The binder covers the open face of a β-sheet on a PaaI family thioesterase from Novosphingobium, together with a loop at the edge of that sheet. Nonpolar side chains and threonines form the middle of this surface, and several arginines line its rim. The structures and binding effects described here are inferred by computation, and none has been measured.

Target sequence: METLKLDSPQGAGWRRINETPAGYGRTMPPIFARKTDAGAECWVVPDESSSNYQGLVHGAFLASLGEQVLYLPLALHERMGVGGGTLTVDFAMQYLAGAALGVPLVGEVECIRETGRLAFIRGTLRQDGEAVMGFTATLRKLKSRTPPGTVSENG

The starting design is a helical minibinder of 89 residues: SERERLRKELRAKAEEVFSRAKALVEAQGGLSKASFEVMFALIFAESVIENLDSEKLDGDEEDLEEYIEMMDYLREKLDKAEAEEARRR

Binder helix 2 lays F36, F40, I43 and F44 across the sheet. Helix 3 places Y67 and M70 against target F120 and presents acidic side chains to target R113, R117 and R140. Each candidate is made from the best design so far, called the baseline, and is compared with it. All changes are in the binder, and every residue cited with a number of 90 or higher belongs to the target.

With Y67T/E69Y, computed binding goes down sharply. In the baseline, Y67 rests on target L118, F120 and T138, while E69 forms a salt bridge with R113. The candidate cannot be placed reliably on the target. Threonine is probably too short to replace the ring, and tyrosine lacks the glutamate's charge, but the two effects cannot be separated.

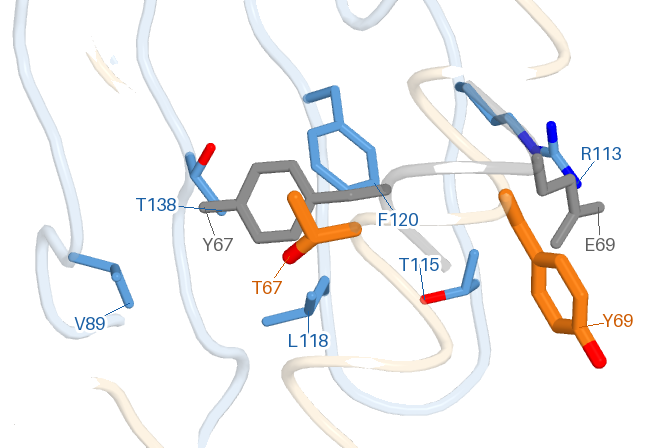
Y67T/E69Y is shown with target R113, L118, F120 and T138, with old side chains in gray, new ones in orange and target residues in blue. Throughout, dashed lines are the polar contacts of just the one model drawn; only those that persist from model to model count as bonds in the text.

Computed binding goes down for S47L/N51Y/E66Q. Binder S47 and N51 originally hydrogen-bond to target D90, and E66 to T115 and the loop backbone at G116, R117 and L118. The new contacts are uncertain, although leucine cannot make the serine's bond, and a neutral amide may hold backbone NH groups less well than a carboxylate.

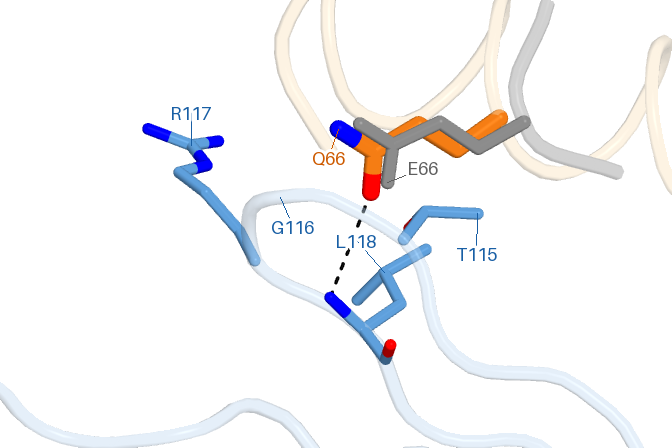
E66Q is shown beside target T115, G116, R117 and L118.

F44M/M70V sends computed binding far down. In the baseline, both residues touch target F120, with F44 also meeting T136 and M70 reaching I112 and R113. No dependable bound arrangement emerges. Both replacements are hydrophobic, which suggests that this patch also demands a particular shape or reach.

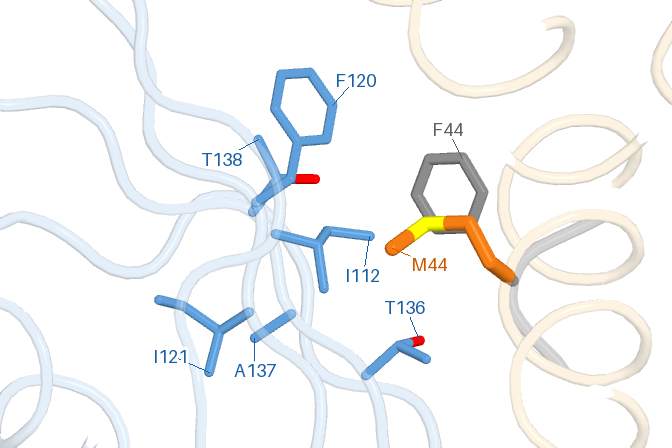
F44M is shown among target I112, F120, I121 and T136.

With F36W, computed binding goes up, and the candidate becomes the baseline. Phenylalanine lies against target R122 and T124, whereas tryptophan lies against R122 and I112. The larger ring plausibly helps by reaching the nonpolar I112, and the gain comes even though binder E37 loses its salt bridge with R122.

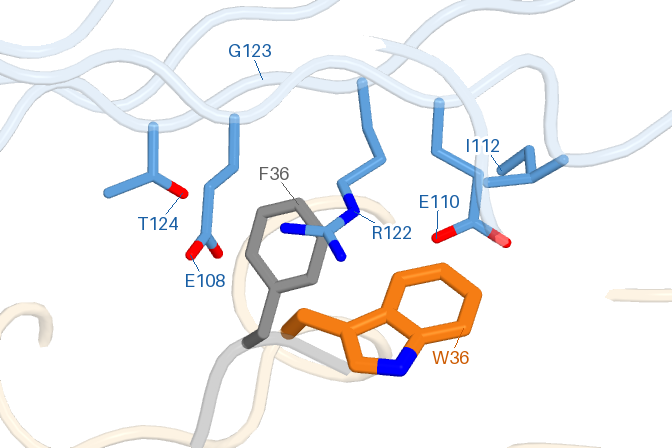
F36W is shown with target I112, R122 and T124.

For I43E/F44E/E62Q, computed binding drops steeply. Baseline I43 covers target A92, Q94, G134 and T136, F44 meets F120, and E62 pairs with R117. The candidate's position on the target is unresolved. Burying two carboxylates against the sheet would be costly and is a likely cause, though the lost charge at position 62 may contribute.

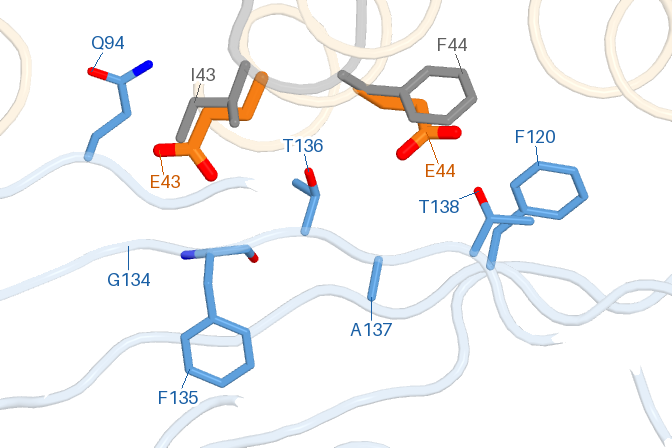
I43E/F44E is shown against target Q94, F120, G134 and T136.

E66R/Y67D also takes computed binding far down. The loop-binding glutamate and the ring over target L118 and F120 are both removed, and no trustworthy complex is predicted. Arginine cannot accept hydrogen bonds from the loop backbone, and aspartate brings charge to a nonpolar patch, so either could be responsible.

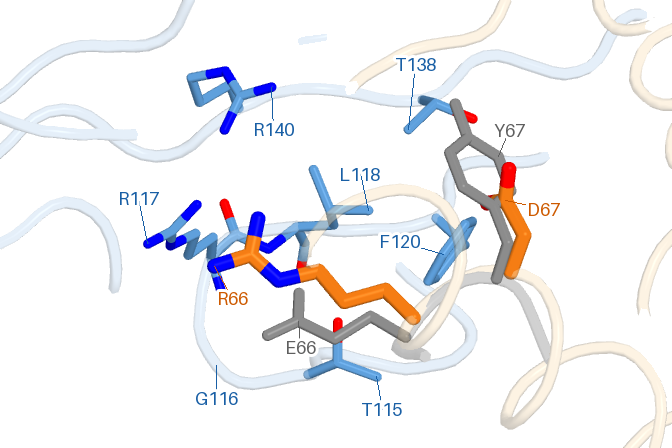
E66R/Y67D is laid onto the earlier design's pose, beside target T115, R117, L118 and F120.

F40Y/Y73F drives computed binding up by a large margin, and both changes are carried forward. Position 40 touches target I112, R122 and T136 before and after, and position 73 stays against R113. In effect, helix 2 gains a hydroxyl and helix 3 loses one. The unchanged contacts do not explain the gain, and neither change can be credited alone.

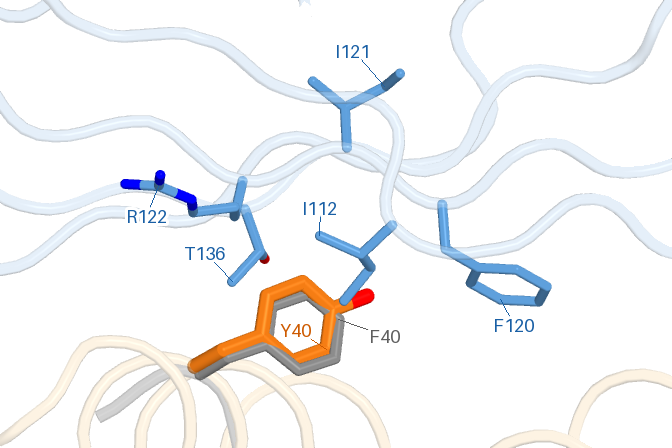
F40Y is shown with target I112, R122 and T136.

Under W36D, computed binding goes down markedly. The ring's contacts with target I112 and R122 give way to a salt bridge with R126. Binder Y40 also leaves I112 and touches G123, while E37 regains R122 and M39 meets G134. In this setting, the new contacts apparently fail to repay the packing lost at I112.

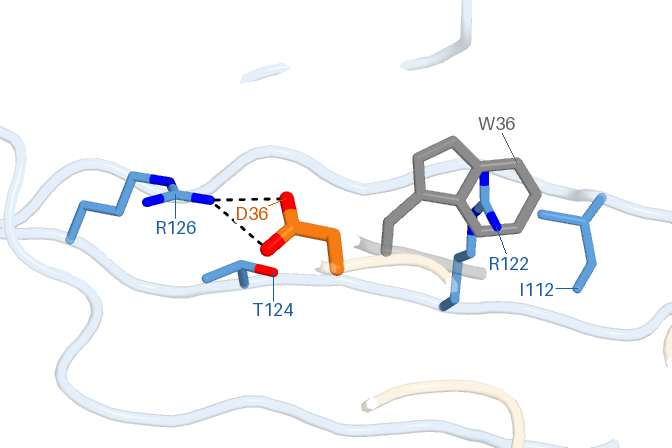
W36D is shown with target I112, R122, T124 and R126.

Computed binding falls a long way with Q28M/E37D/K77E. None of the three original residues holds a stable contact with the target, and of the new ones only D37 does, through a salt bridge with R122. Binder W36 shifts from I112 to T124, and S47 and N51 lose their hydrogen bonds to D90 as Y67 gains one. This suggests a less favorable seating of helix 2.

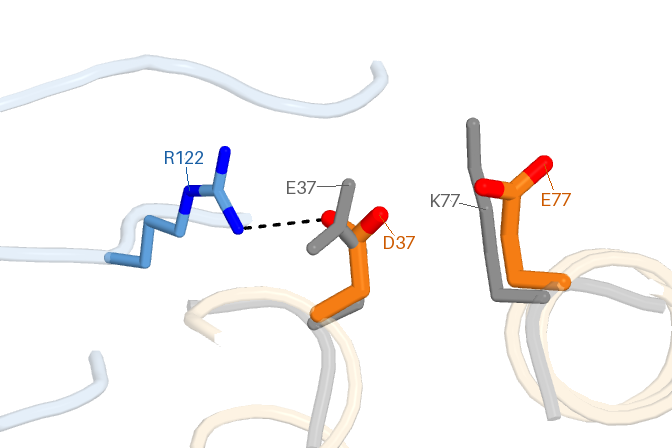
E37D/K77E is shown with target R122.

E37D alone brings computed binding far down as well, so it needs no help from the other two changes to do harm. D37 again pairs with target R122, and binder W36 again loses I112. The shorter acid may engage the arginine in a geometry that displaces the tryptophan, illustrating how an added salt bridge can cost more than it supplies.

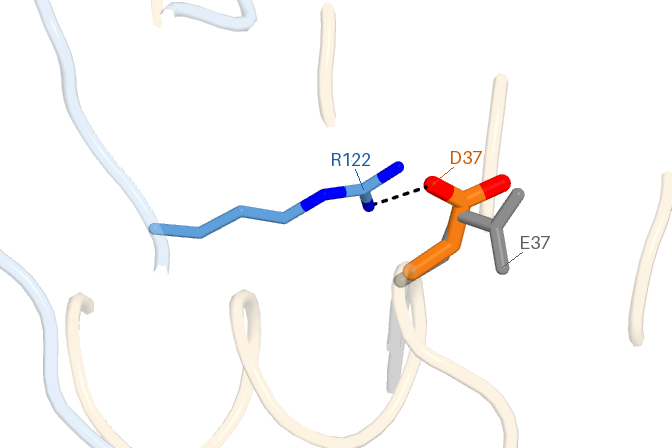
E37D is shown beside target R122.

With N51H/D58R/E66V, computed binding goes down heavily. In the baseline, N51 bonds to target D90, D58 only grazes R140, and E66 grips the loop. The candidate's contacts cannot be assigned with confidence. Valine has no side-chain hydrogen bonds to offer the loop, and an arginine near R140 may add repulsion.

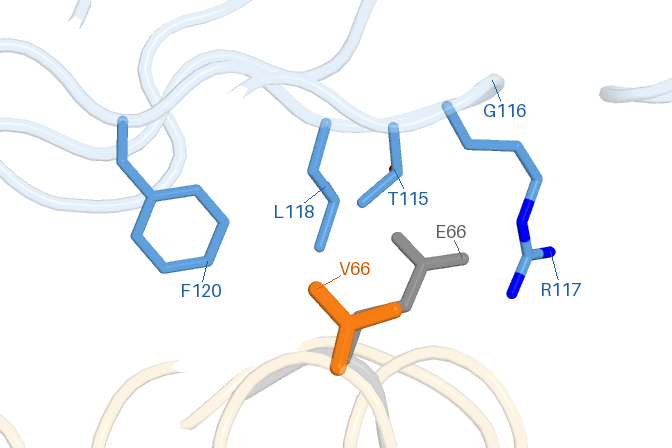
E66V is shown with target T115, G116, R117 and L118.

Y40L/I43F lowers computed binding greatly. It removes a ring from the site formed by target I112, R122 and T136, and adds one where isoleucine fits against A92, Q94 and G134. No well-defined complex results, so underfilling at the first site and crowding at the second remain conjectures.

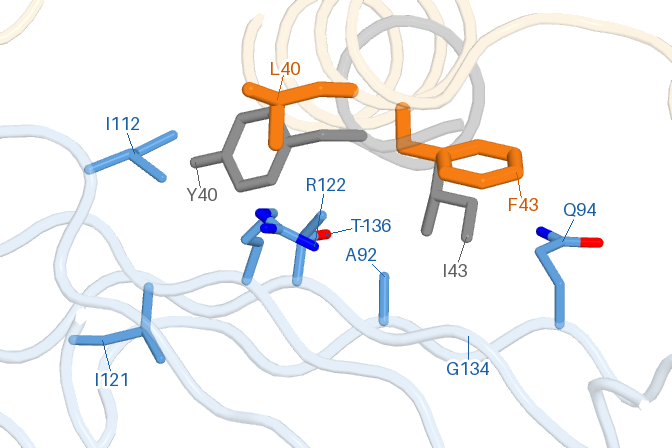
Y40L/I43F is shown with target A92, Q94, I112, R122 and T136.

For Y40M/D58G/F73Y, computed binding is again far down. M40 keeps target R122 but loses I112 and T136, G58 makes no lasting contact, and Y73 stays on R113. Binder W36 moves from I112 to T124, while F44 picks up I112 and T136. The result fits a preference for a ring at position 40, although the more flexible loop and the restored hydroxyl could also matter.

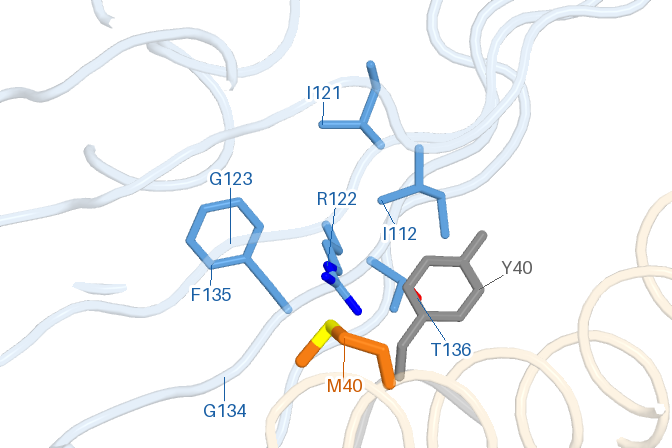
Y40M is shown among target I112, R122 and T136.

M70L pushes computed binding down sharply. Methionine spans target I112, R113 and F120, whereas the shorter, branched leucine reaches only F120. Binder F44 gains I112, but W36 leaves it for E108 and T124. The penalty may therefore reflect both the lost reach and a rearrangement on the neighboring helix.

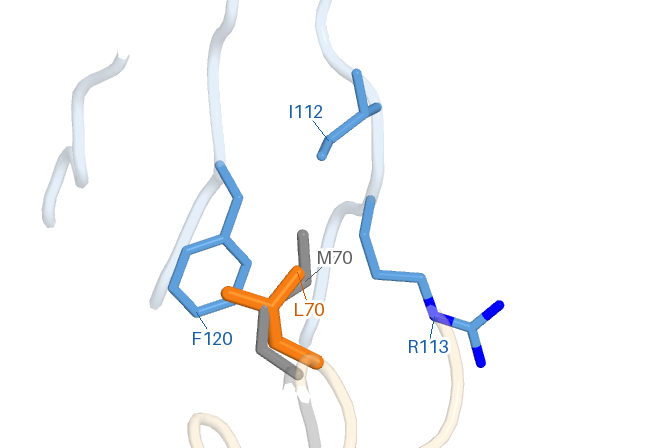
M70L is shown with target I112, R113 and F120.

With W36D/I43H/M70L, computed binding goes up, and all three changes enter the baseline. D36 now lies against target R122 and forms a salt bridge with it, H43 keeps only Q94 of the isoleucine's partners, and L70 touches F120. Binder F44 spreads onto I112, I121 and T136, while L31 leaves Q94 and L96, and M39 leaves L96.

W36D and M70L are each strongly unfavorable when made alone on the same baseline, so the effects do not simply add. The combination may reseat helix 2 so that F44 covers more of the sheet and D36 finds R122 instead of R126. I43H is not tested alone, and its separate effect is unknown.

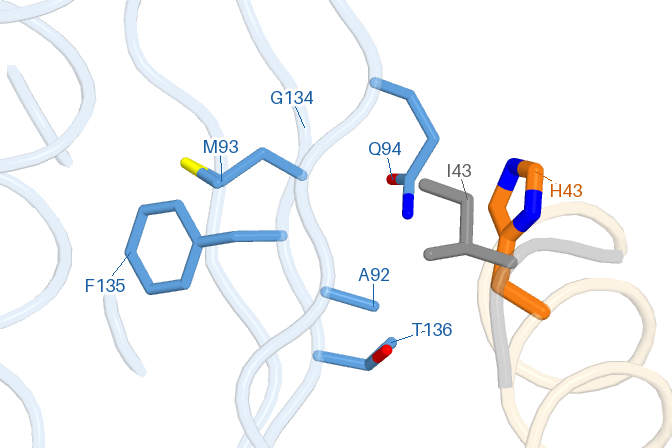
I43H is shown with target A92, Q94, G134 and T136.

Computed binding goes far down with E66W. The glutamate hydrogen-bonds to target T115 and the backbone of R117 and L118, while the tryptophan candidate has no reliable placement. This single change isolates position 66 and supports the inference that the loop favors a compact hydrogen-bond acceptor over a bulky ring.

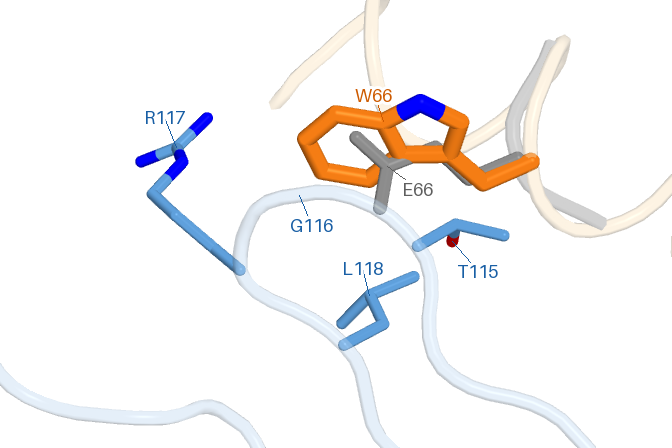
E66W is shown beside target T115, G116, R117 and L118.

F44V/E62Q/E69S produces a large fall in computed binding. F44 contacts target I112, F120, I121, T136 and A137, and valine holds none of them. Q62 and S69 replace the salt bridges to R117 and R113 with hydrogen bonds. Added contacts from binder Y40, S47 and E66 do not compensate, and both the emptied center and the lost charges may contribute.

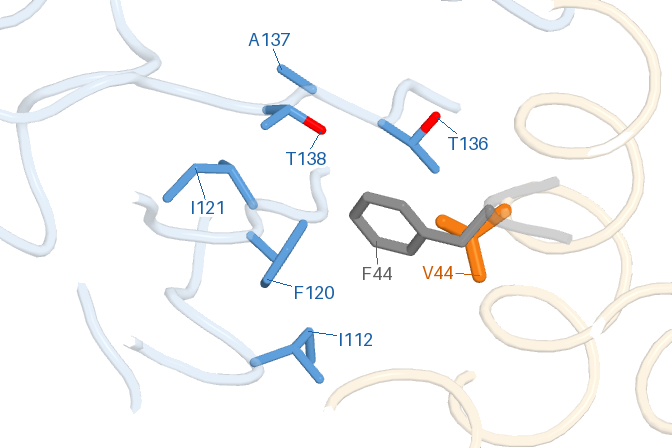
F44V is shown among target I112, F120, I121, T136 and A137.

With D63N, computed binding goes down. Aspartate forms salt bridges with both target R117 and R140, whereas asparagine only brushes these residues and L118. Because the two side chains are nearly the same size, the loss is most simply attributed to charge.

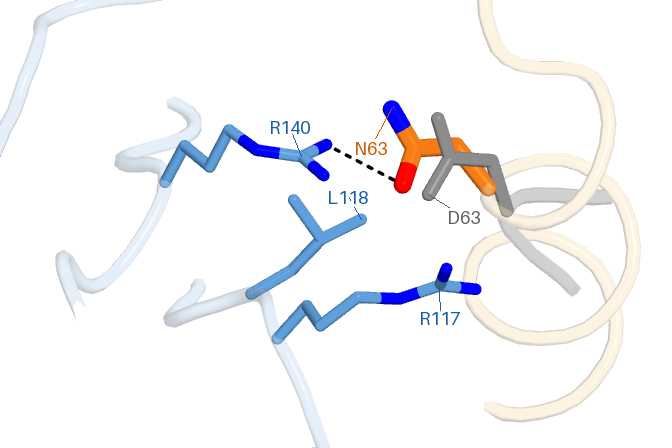
D63N is shown with target R117, L118 and R140.

The best design overall is the baseline established by W36D/I43H/M70L. It differs from the start by F36D/F40Y/I43H/M70L/Y73F, its computed binding is far higher, and its interface is predicted with confidence.

Its sequence is: SERERLRKELRAKAEEVFSRAKALVEAQGGLSKASDEVMYALHFAESVIENLDSEKLDGDEEDLEEYIELMDFLREKLDKAEAEEARRR

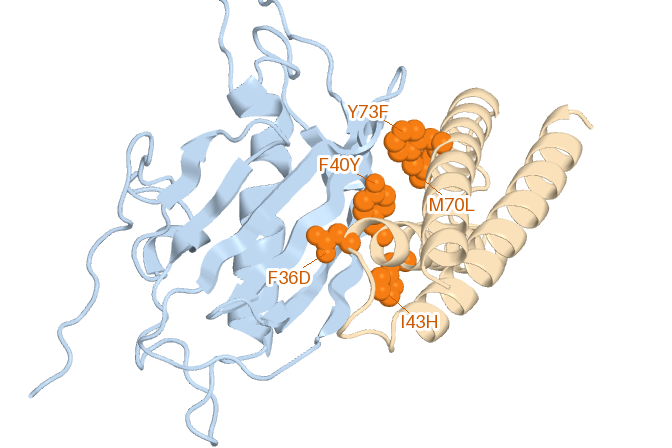
The whole final complex is shown with the target in pale blue, the binder in pale orange and the side chains that differ from the start as orange spheres.

Against this target, the predictions favor an aromatic center bordered by acidic side chains. Binder F44 and Y67 cover the sheet around target F120, Y40 lies on I112 and R122, and F73 meets I112 and R113. At the rim, the clearest preferences are for E66, which hydrogen-bonds to the target loop, and D63, which bridges R117 and R140. Binder D60, E62 and E69 supply further salt bridges to arginines, and K56 pairs with target D90.

Positions 36, 43 and 70 are best treated as a set: tryptophan, isoleucine and methionine work together in the models, and aspartate, histidine and leucine do better, but the partial exchanges tried do much worse. The predictions disfavor candidates that give up the rings at 40, 44 or 67, put acids in the nonpolar center, or remove the carboxylates at 63 or 66, although the evidence on the rings and the center comes from combined changes. They also disfavor a salt bridge gained at the expense of neighboring packing, as with aspartate at position 37.